A tryptophan near the start of a helix was the most distinctive residue of this site on the target, a DUF4332 domain-containing protein from Pseudomonadota. The site also took in a second helix, rich in alanine and leucine, and neighboring loops. All structures and effects on binding described here were computed, not measured.

Target sequence: MSNVQTLPGAFPLHEDKDFLTESEWVIFKLLCRPVSSFADSDAAELSAATGNQVTPERCDELIRITRIHQLAGLGSWISRILAQAGLSERDMLELSPDTITDRVNRKLGYRLCNDATSRALAALQQQWINSNTAQQH

Starting design, a helical minibinder of 67 residues: QRLLPEYIFEALDILAYAKEAERIGDDASVERKIRRFQEVQRAYADDPDLQALSEAFEEFVRRWRAR

A model of the two together, with the target as the first chain:
């Protein structure tokens, strides 16, 4: 749900708008490029598809947001913050929880993530790893 | 049974949204997210990890109400 300086009443896919600007949403809707497809995209290609109306740098951010958001248990806003802190989905799997939370807090300039966040992240990482292990049986 | 780590990140997501809504002056969204966080607090009242996050939330609410 987004209500920030925007009254979008005519946009039915609100979940897709959680991290898109209104103009980005319109552009990608006209291109028939759903947010779910960003995870498999290349940043330069995605930007070129928009006629560079969305920069390659912003497309890279969007791709990272969508890849992180595919990890079970992460909401759209925290996925946005993680990507803005420079993290990738690989980083979420490989970095220590304390490293991840420190990056988020540093990006924000205040302490959003605490020790409970780090413990929860460690448990989520284990769940993500166990899901991969179950596939090997 | 309801102590899956996902609720911690749901609570964190709500708080992050509320702080951004405050920064840009979207008061209605701040109030909506305060209510949503309180629903999560009630659902998981005995969880010490949520209690730790609740301290940050309650400080946020105090500052918000004092404006």
């Amino acid at each position: 749900m987004s209500n920030v300086q925007t009254l979008p009443g005519a946009f039915p896919l609100h979940e897709d708008k959680d991290f898109l600007t209104e103009s980005e949403w319109v552009i990608f809707k006209l291109l028939c490029r759903p947010v779910s497809s960003f995870a498999d995209s290349d940043a330069a290609e995605l930007s070129a598809a928009t006629g560079n109306q969305v920069t390659p740098e912003r497309c890279d951010e969007l791709i990272r947001i969508t890849r992180i958001h595919q990890l079970a248990g992460l909401g759209s806003w925290i996925s946005r913050i993680l990507a803005q802190a420079g993290l990738s989905e690989r980083d979420m799997l490989e970095l220590s929880p304390d490293t991840i939370t420190d990056r988020v807090n540093r990006k924000l300039g205040y302490r959003l993530c605490n020790d409970a966040t780090s413990r929860a992240l460690a448990a989520l990482q284990q769940q993500w790893i166990n899901s991969n292990t179950a596939q090997q049986h | 049974q309801r102590l899956l780590p996902e609720y911690i990140f749901e609570a964190l997501d709500i708080l992050a949204y509320a702080k951004e809504a405050e920064r840009i002056g979207d008061d209605a969204s701040v109030e909506r997210k305060i209510r949503r966080f309180q629903e999560v607090q009630r659902a998981y009242a005995d969880d010490p990890d949520l209690q730790a996050l609740s301290e940050a939330f309650e400080e946020f609410v105090r500052r918000w109400r004092a404006r």

Each variant was made from the best design so far, called the reference, and compared with it.

L12F, in the binder's first helix, was predicted to impair binding. Leu12 had rested against target Ile78 and Leu112, whereas the variant could not be placed reliably. The ring may have been too bulky for the space beside those aliphatic side chains.

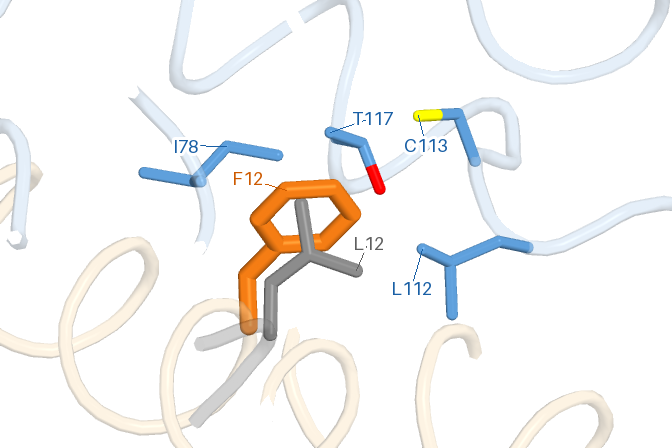
L12F beside target Ile78 and Leu112, with the old side chain gray, the new one orange and target residues blue. These views use one predicted model apiece and draw its polar contacts as dashes; the text goes by what most predictions agree on, which may be fewer bonds.

P5V/D13S/K19F was disfavored by the calculation. Along the first helix, Pro5 had met target Ala120, Ala123 and Leu124, Asp13 had hydrogen-bonded to the backbone of target Trp77 and Ile78, and Lys19 had lain against target Tyr110 and Leu112. No dependable complex emerged, and the effects of the edits could not be separated.

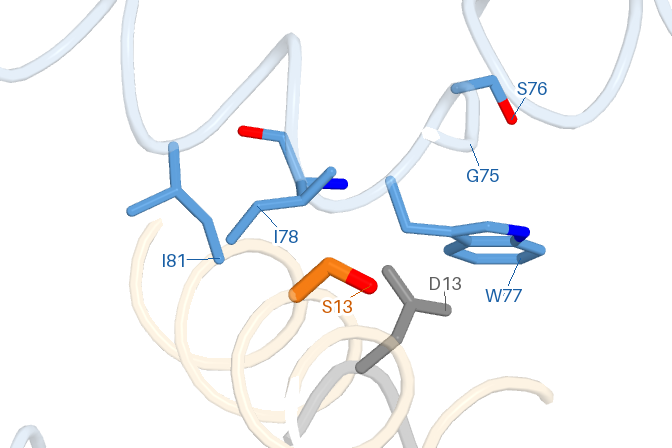
D13S with target Gly75, Ser76, Trp77 and Ile78.

A16V left predicted binding about the same. Ala16, in the first helix, had only grazed target Ile81 and Leu112. The variant's placement was uncertain, so it was unclear whether the larger valine reached them any better.

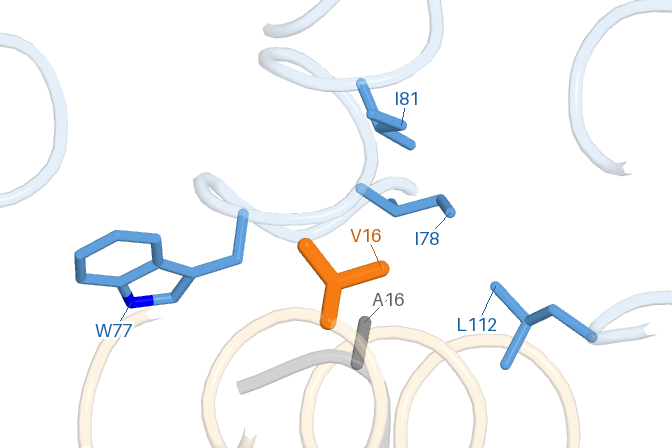
A16V with target Trp77, Ile78, Ile81 and Leu112.

The calculation disfavored D26S, an edit in a binder loop. Asp26 had made no consistent contact with the target, and the variant had no reliable pose, so the contacts did not explain the result.

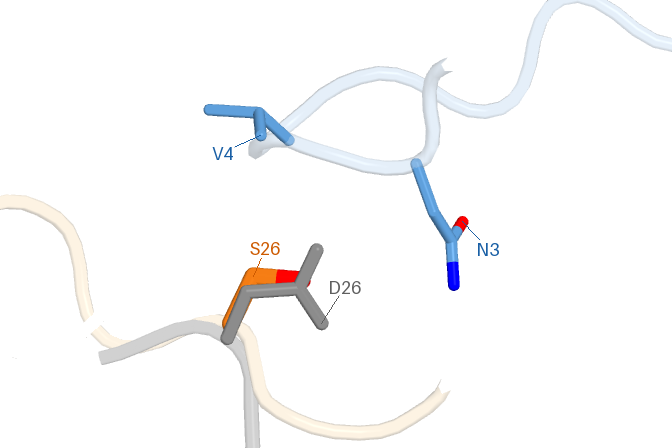
D26S, laid onto the earlier design's pose, with target Asn3 and Val4.

L12A made little difference to predicted binding. Alanine removed most of the side chain that had touched target Ile78 and Leu112, which suggested that this packing contributed modestly, although the variant's position on the target was uncertain.

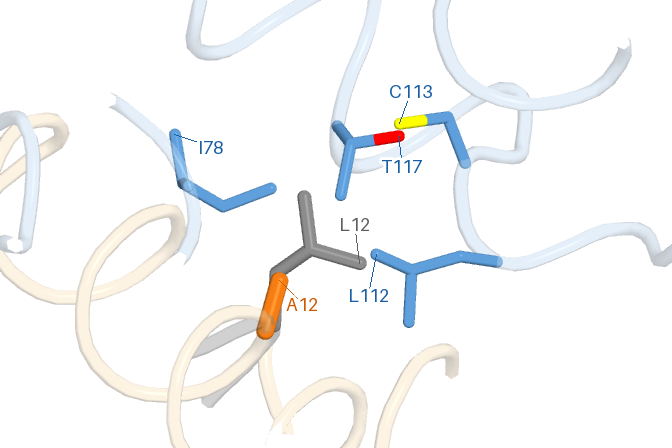
L12A with target Ile78, Leu112, Cys113 and Thr117.

L12V was neither favored nor disfavored by the calculation. In a shifted pose, valine kept the contact with target Leu112 but lost the one with Ile78. Binder position 12 thus seemed to tolerate a smaller side chain more readily than a larger one.

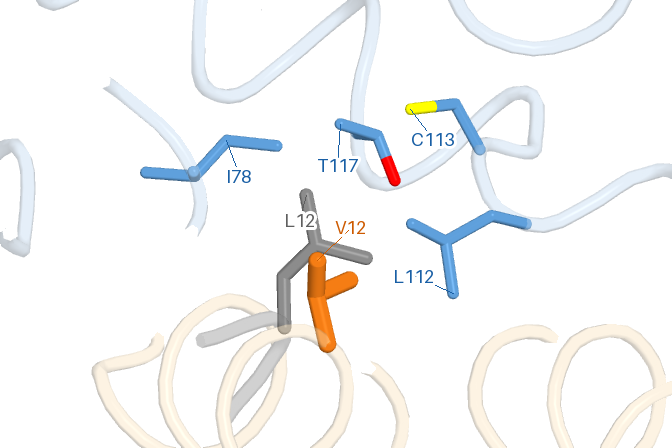
L12V beside target Ile78 and Leu112.

I8D was predicted to impair binding. Ile8, in the first helix, had covered target Ala120, and with aspartate the binder found no convincing placement. A carboxylate is costly to strip of water, and an alanine methyl group probably offered nothing in return.

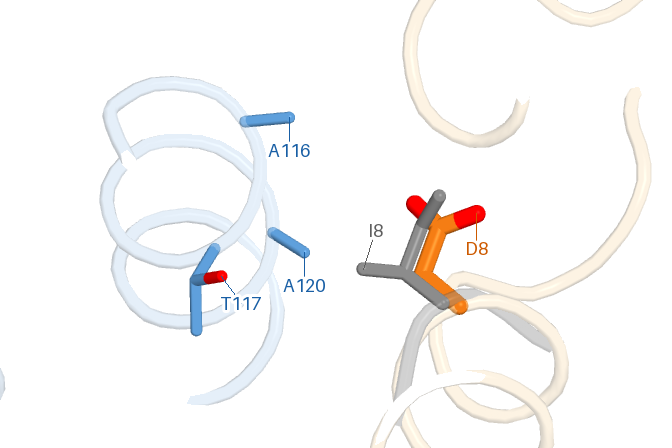
I8D with target Ala116, Thr117 and Ala120.

With R32K, in the binder's second helix, predicted binding was essentially unchanged. Arg32 had no lasting contact with the target and lysine preserved its charge, which fitted a neutral result, though the variant's pose was unresolved.

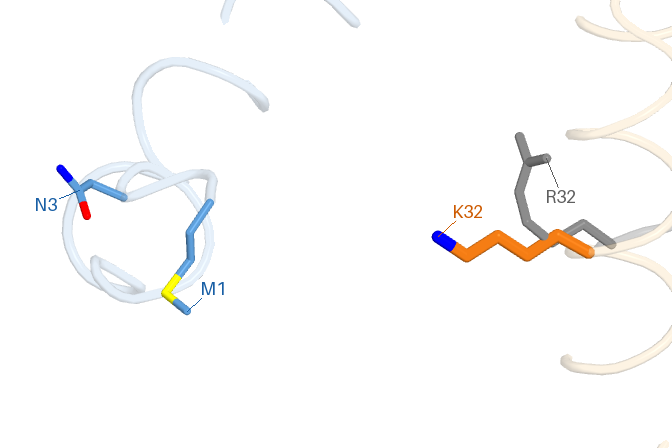
R32K with target Met1 and Asn3.

F9A was disfavored by the calculation. Phe9 had reached from the first helix into a largely hydrophobic pocket formed by target Leu74, Ile78, Thr117, Ala120, Leu121 and Leu124. The variant could not be placed with confidence, plausibly because a methyl group left that pocket unfilled.

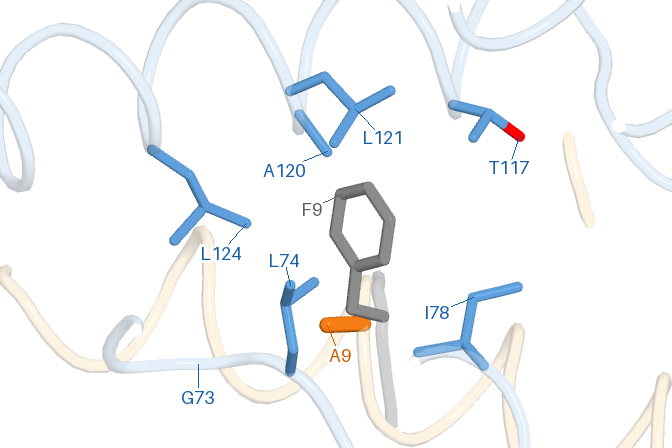
F9A among target Leu74, Ile78, Thr117, Ala120, Leu121 and Leu124.

D13L was predicted to impair binding. Asp13 had sat against target Gly75 and Trp77 and hydrogen-bonded to the backbone of Trp77 and Ile78, while the variant gave no trustworthy complex. Backbone NH groups at the start of a helix lack partners within it, so the likely loss was an acceptor that leucine could not supply.

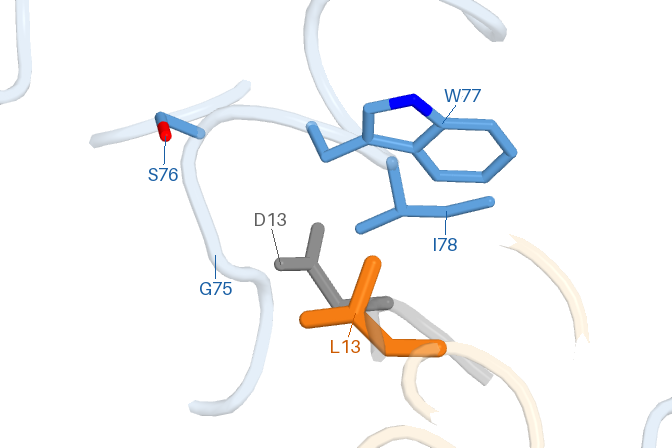
D13L with target Gly75, Ser76, Trp77 and Ile78.

The calculation disfavored L12Y. Leucine's fit against target Ile78 and Leu112 gave way to an uncertain pose, as it had with phenylalanine. Together, these variants suggested that there was too little room here for an aromatic ring.

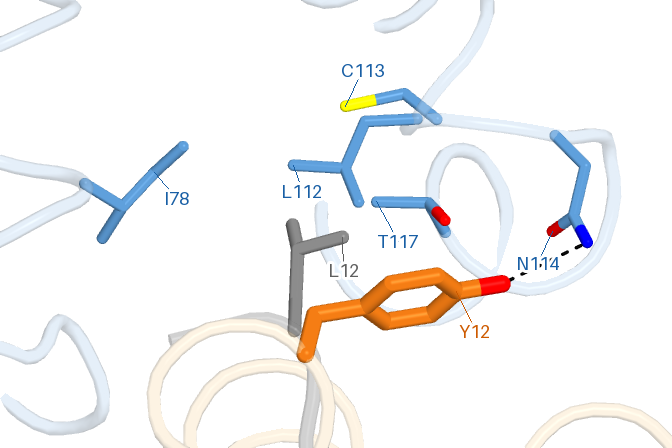
L12Y with target Ile78, Leu112, Asn114 and Thr117.

D49E, in the binder's third helix, had no clear effect on predicted binding. Asp49 had touched target Ala116 and formed a salt bridge with Arg119. Glutamate kept the bridge and leaned on that arginine instead of the alanine, so the extra methylene appeared to be tolerated. The starting design remained the reference.

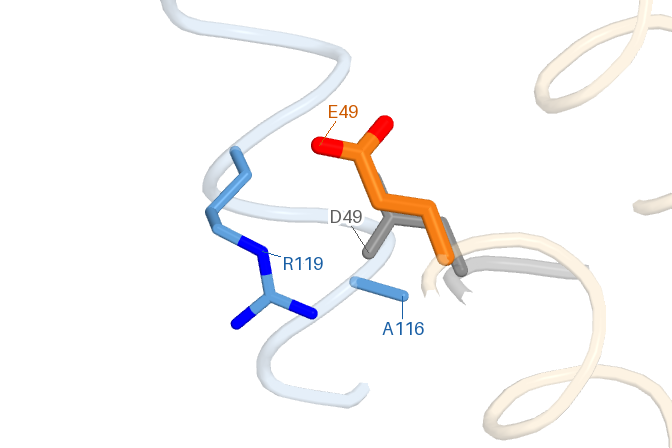
D49E with target Ala116 and Arg119.

K19V was predicted to improve binding greatly, and this variant became the reference. Lys19 had contacted target Tyr110 and Leu112, whereas Val19 met only Tyr110. The pose shifted, and the backbone of binder Ala56 gained a hydrogen bond to that tyrosine. A short, nonpolar side chain may have let the binder settle better against the target loop, enough to outweigh a new approach of like charges between binder Arg2 and target Arg119.

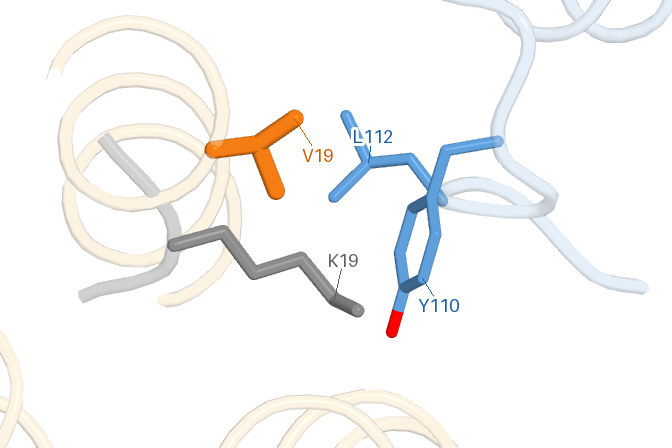
K19V with target Tyr110 and Leu112.

A11R/L53M/F60M was strongly disfavored by the calculation. Ala11, in the first helix, had made no persistent contact. In the third helix, Leu53 had only brushed target Leu112, Asn114 and Thr117, and Phe60 had just reached target Tyr110. The variant lacked a reliable pose, and such light contacts neither explained the large drop nor singled out an edit.

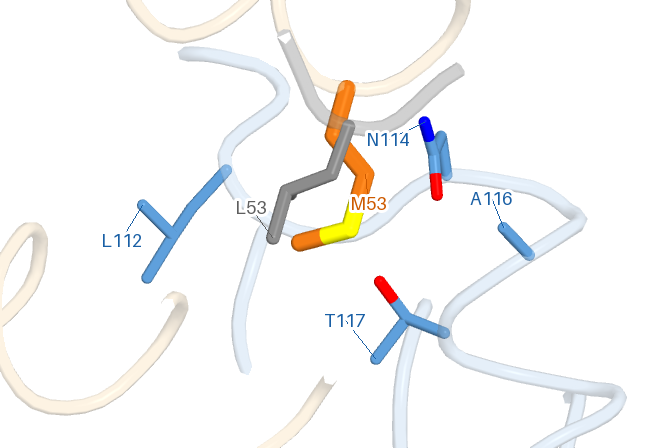
L53M with target Leu112, Asn114, Ala116 and Thr117.

The calculation favored A52S, which was carried forward alongside K19V. Ala52, in the third helix, had hydrogen-bonded through its backbone to target Asn114. Serine kept that bond in a shifted pose and added one from its side chain. A small hydroxyl suits an asparagine amide, and this pairing probably accounted for the gain.

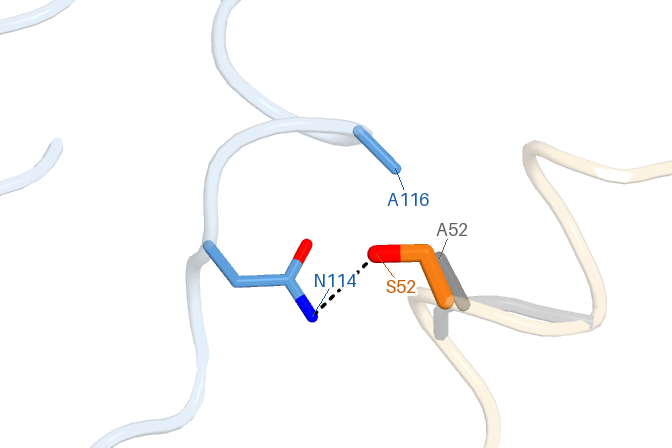
A52S with target Asn114 and Ala116.

Y17R was predicted to impair binding severely. Tyr17, in the first helix, had lain against target Trp77. Arginine did so too, adding a salt bridge to target Asp18 and a hydrogen bond to Ser76, while binder Glu6 gained contact with target Gly73. However, binder Asp13 lost its packing against target Gly75 and Trp77, which may have cost more than the new contacts returned.

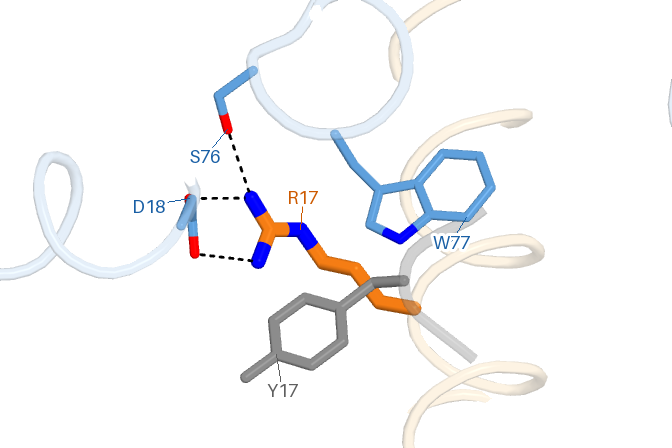
Y17R with target Asp18, Ser76 and Trp77.

I8Y/A16G/Y17R was predicted to improve binding and became the reference. Where Ile8 had met only target Ala120, Tyr8 spread over Ala116, Thr117 and Ala120 and hydrogen-bonded to the threonine's backbone and side chain. Ala16 had by now been resting on target Trp77, but Gly16 only skimmed that residue and Tyr110. Arg17 kept the tyrosine's contact with target Trp77 and again bonded to Ser76.

As the pose shifted, binder Glu6 reached target Gly73, binder Asp13 gained a hydrogen bond to the backbone of target Ser76, and binder Glu20 gained one to target Trp77. Binder Phe9 lost contact with target Ile78, and binder Ser52 lost its backbone bond to target Asn114. Since Y17R alone had been strongly disfavored, one or both accompanying edits apparently offset or altered its effect, perhaps in part because binder Asp13 now kept its packing. No single edit could be credited.

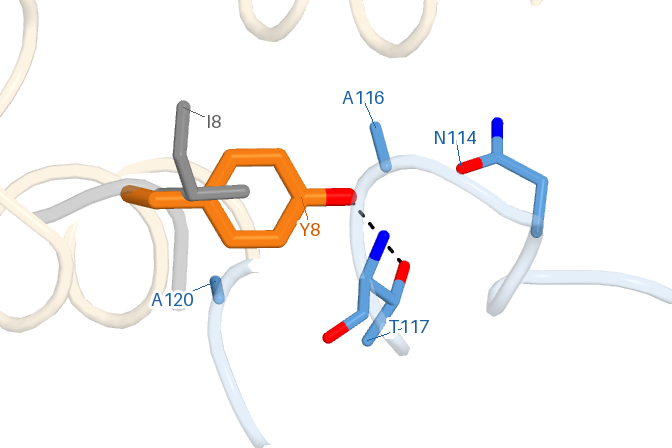
I8Y, with the old binder laid onto the new pose, beside target Ala116, Thr117 and Ala120.

The best design overall carried I8Y/A16G/Y17R/K19V/A52S. The calculation strongly favored it over the start, and its interface was predicted with confidence.

Final sequence: QRLLPEYYFEALDILGRAVEAERIGDDASVERKIRRFQEVQRAYADDPDLQSLSEAFEEFVRRWRAR

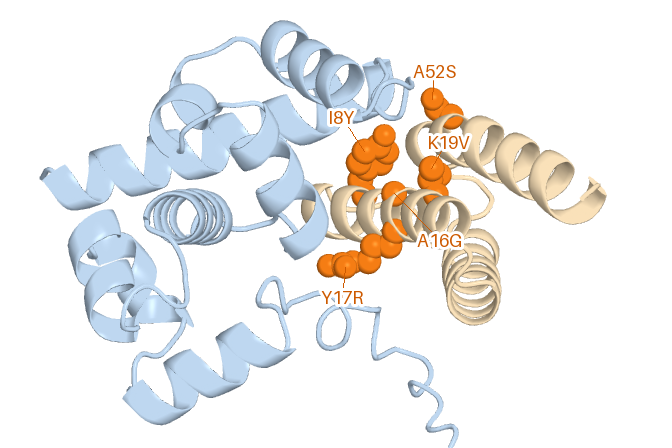
The whole final complex, with the target pale blue, the binder pale orange and side chains that differ from the start as orange spheres.

The predictions favored a binder whose first helix carried most of the interface. They called for a large hydrophobic side chain at position 9, in the pocket around target Leu74 and Leu121, and an acceptor such as aspartate at 13, facing the backbone around target Trp77. At binder position 19, compact valine was much preferred to lysine against target Tyr110, and at 12 an aliphatic residue no larger than leucine sufficed. On the third helix, serine at 52 was favored beside target Asn114, and either acidic residue at 49 paired with target Arg119. Binder Tyr8, Gly16 and Arg17 were supported only as a set.

In the binder, the predictions argued against aromatic rings at 12, aspartate at 8, alanine at 9, leucine at 13 and arginine at 17 on its own. They also disfavored P5V/D13S/K19F and, for reasons the contacts left open, D26S and A11R/L53M/F60M.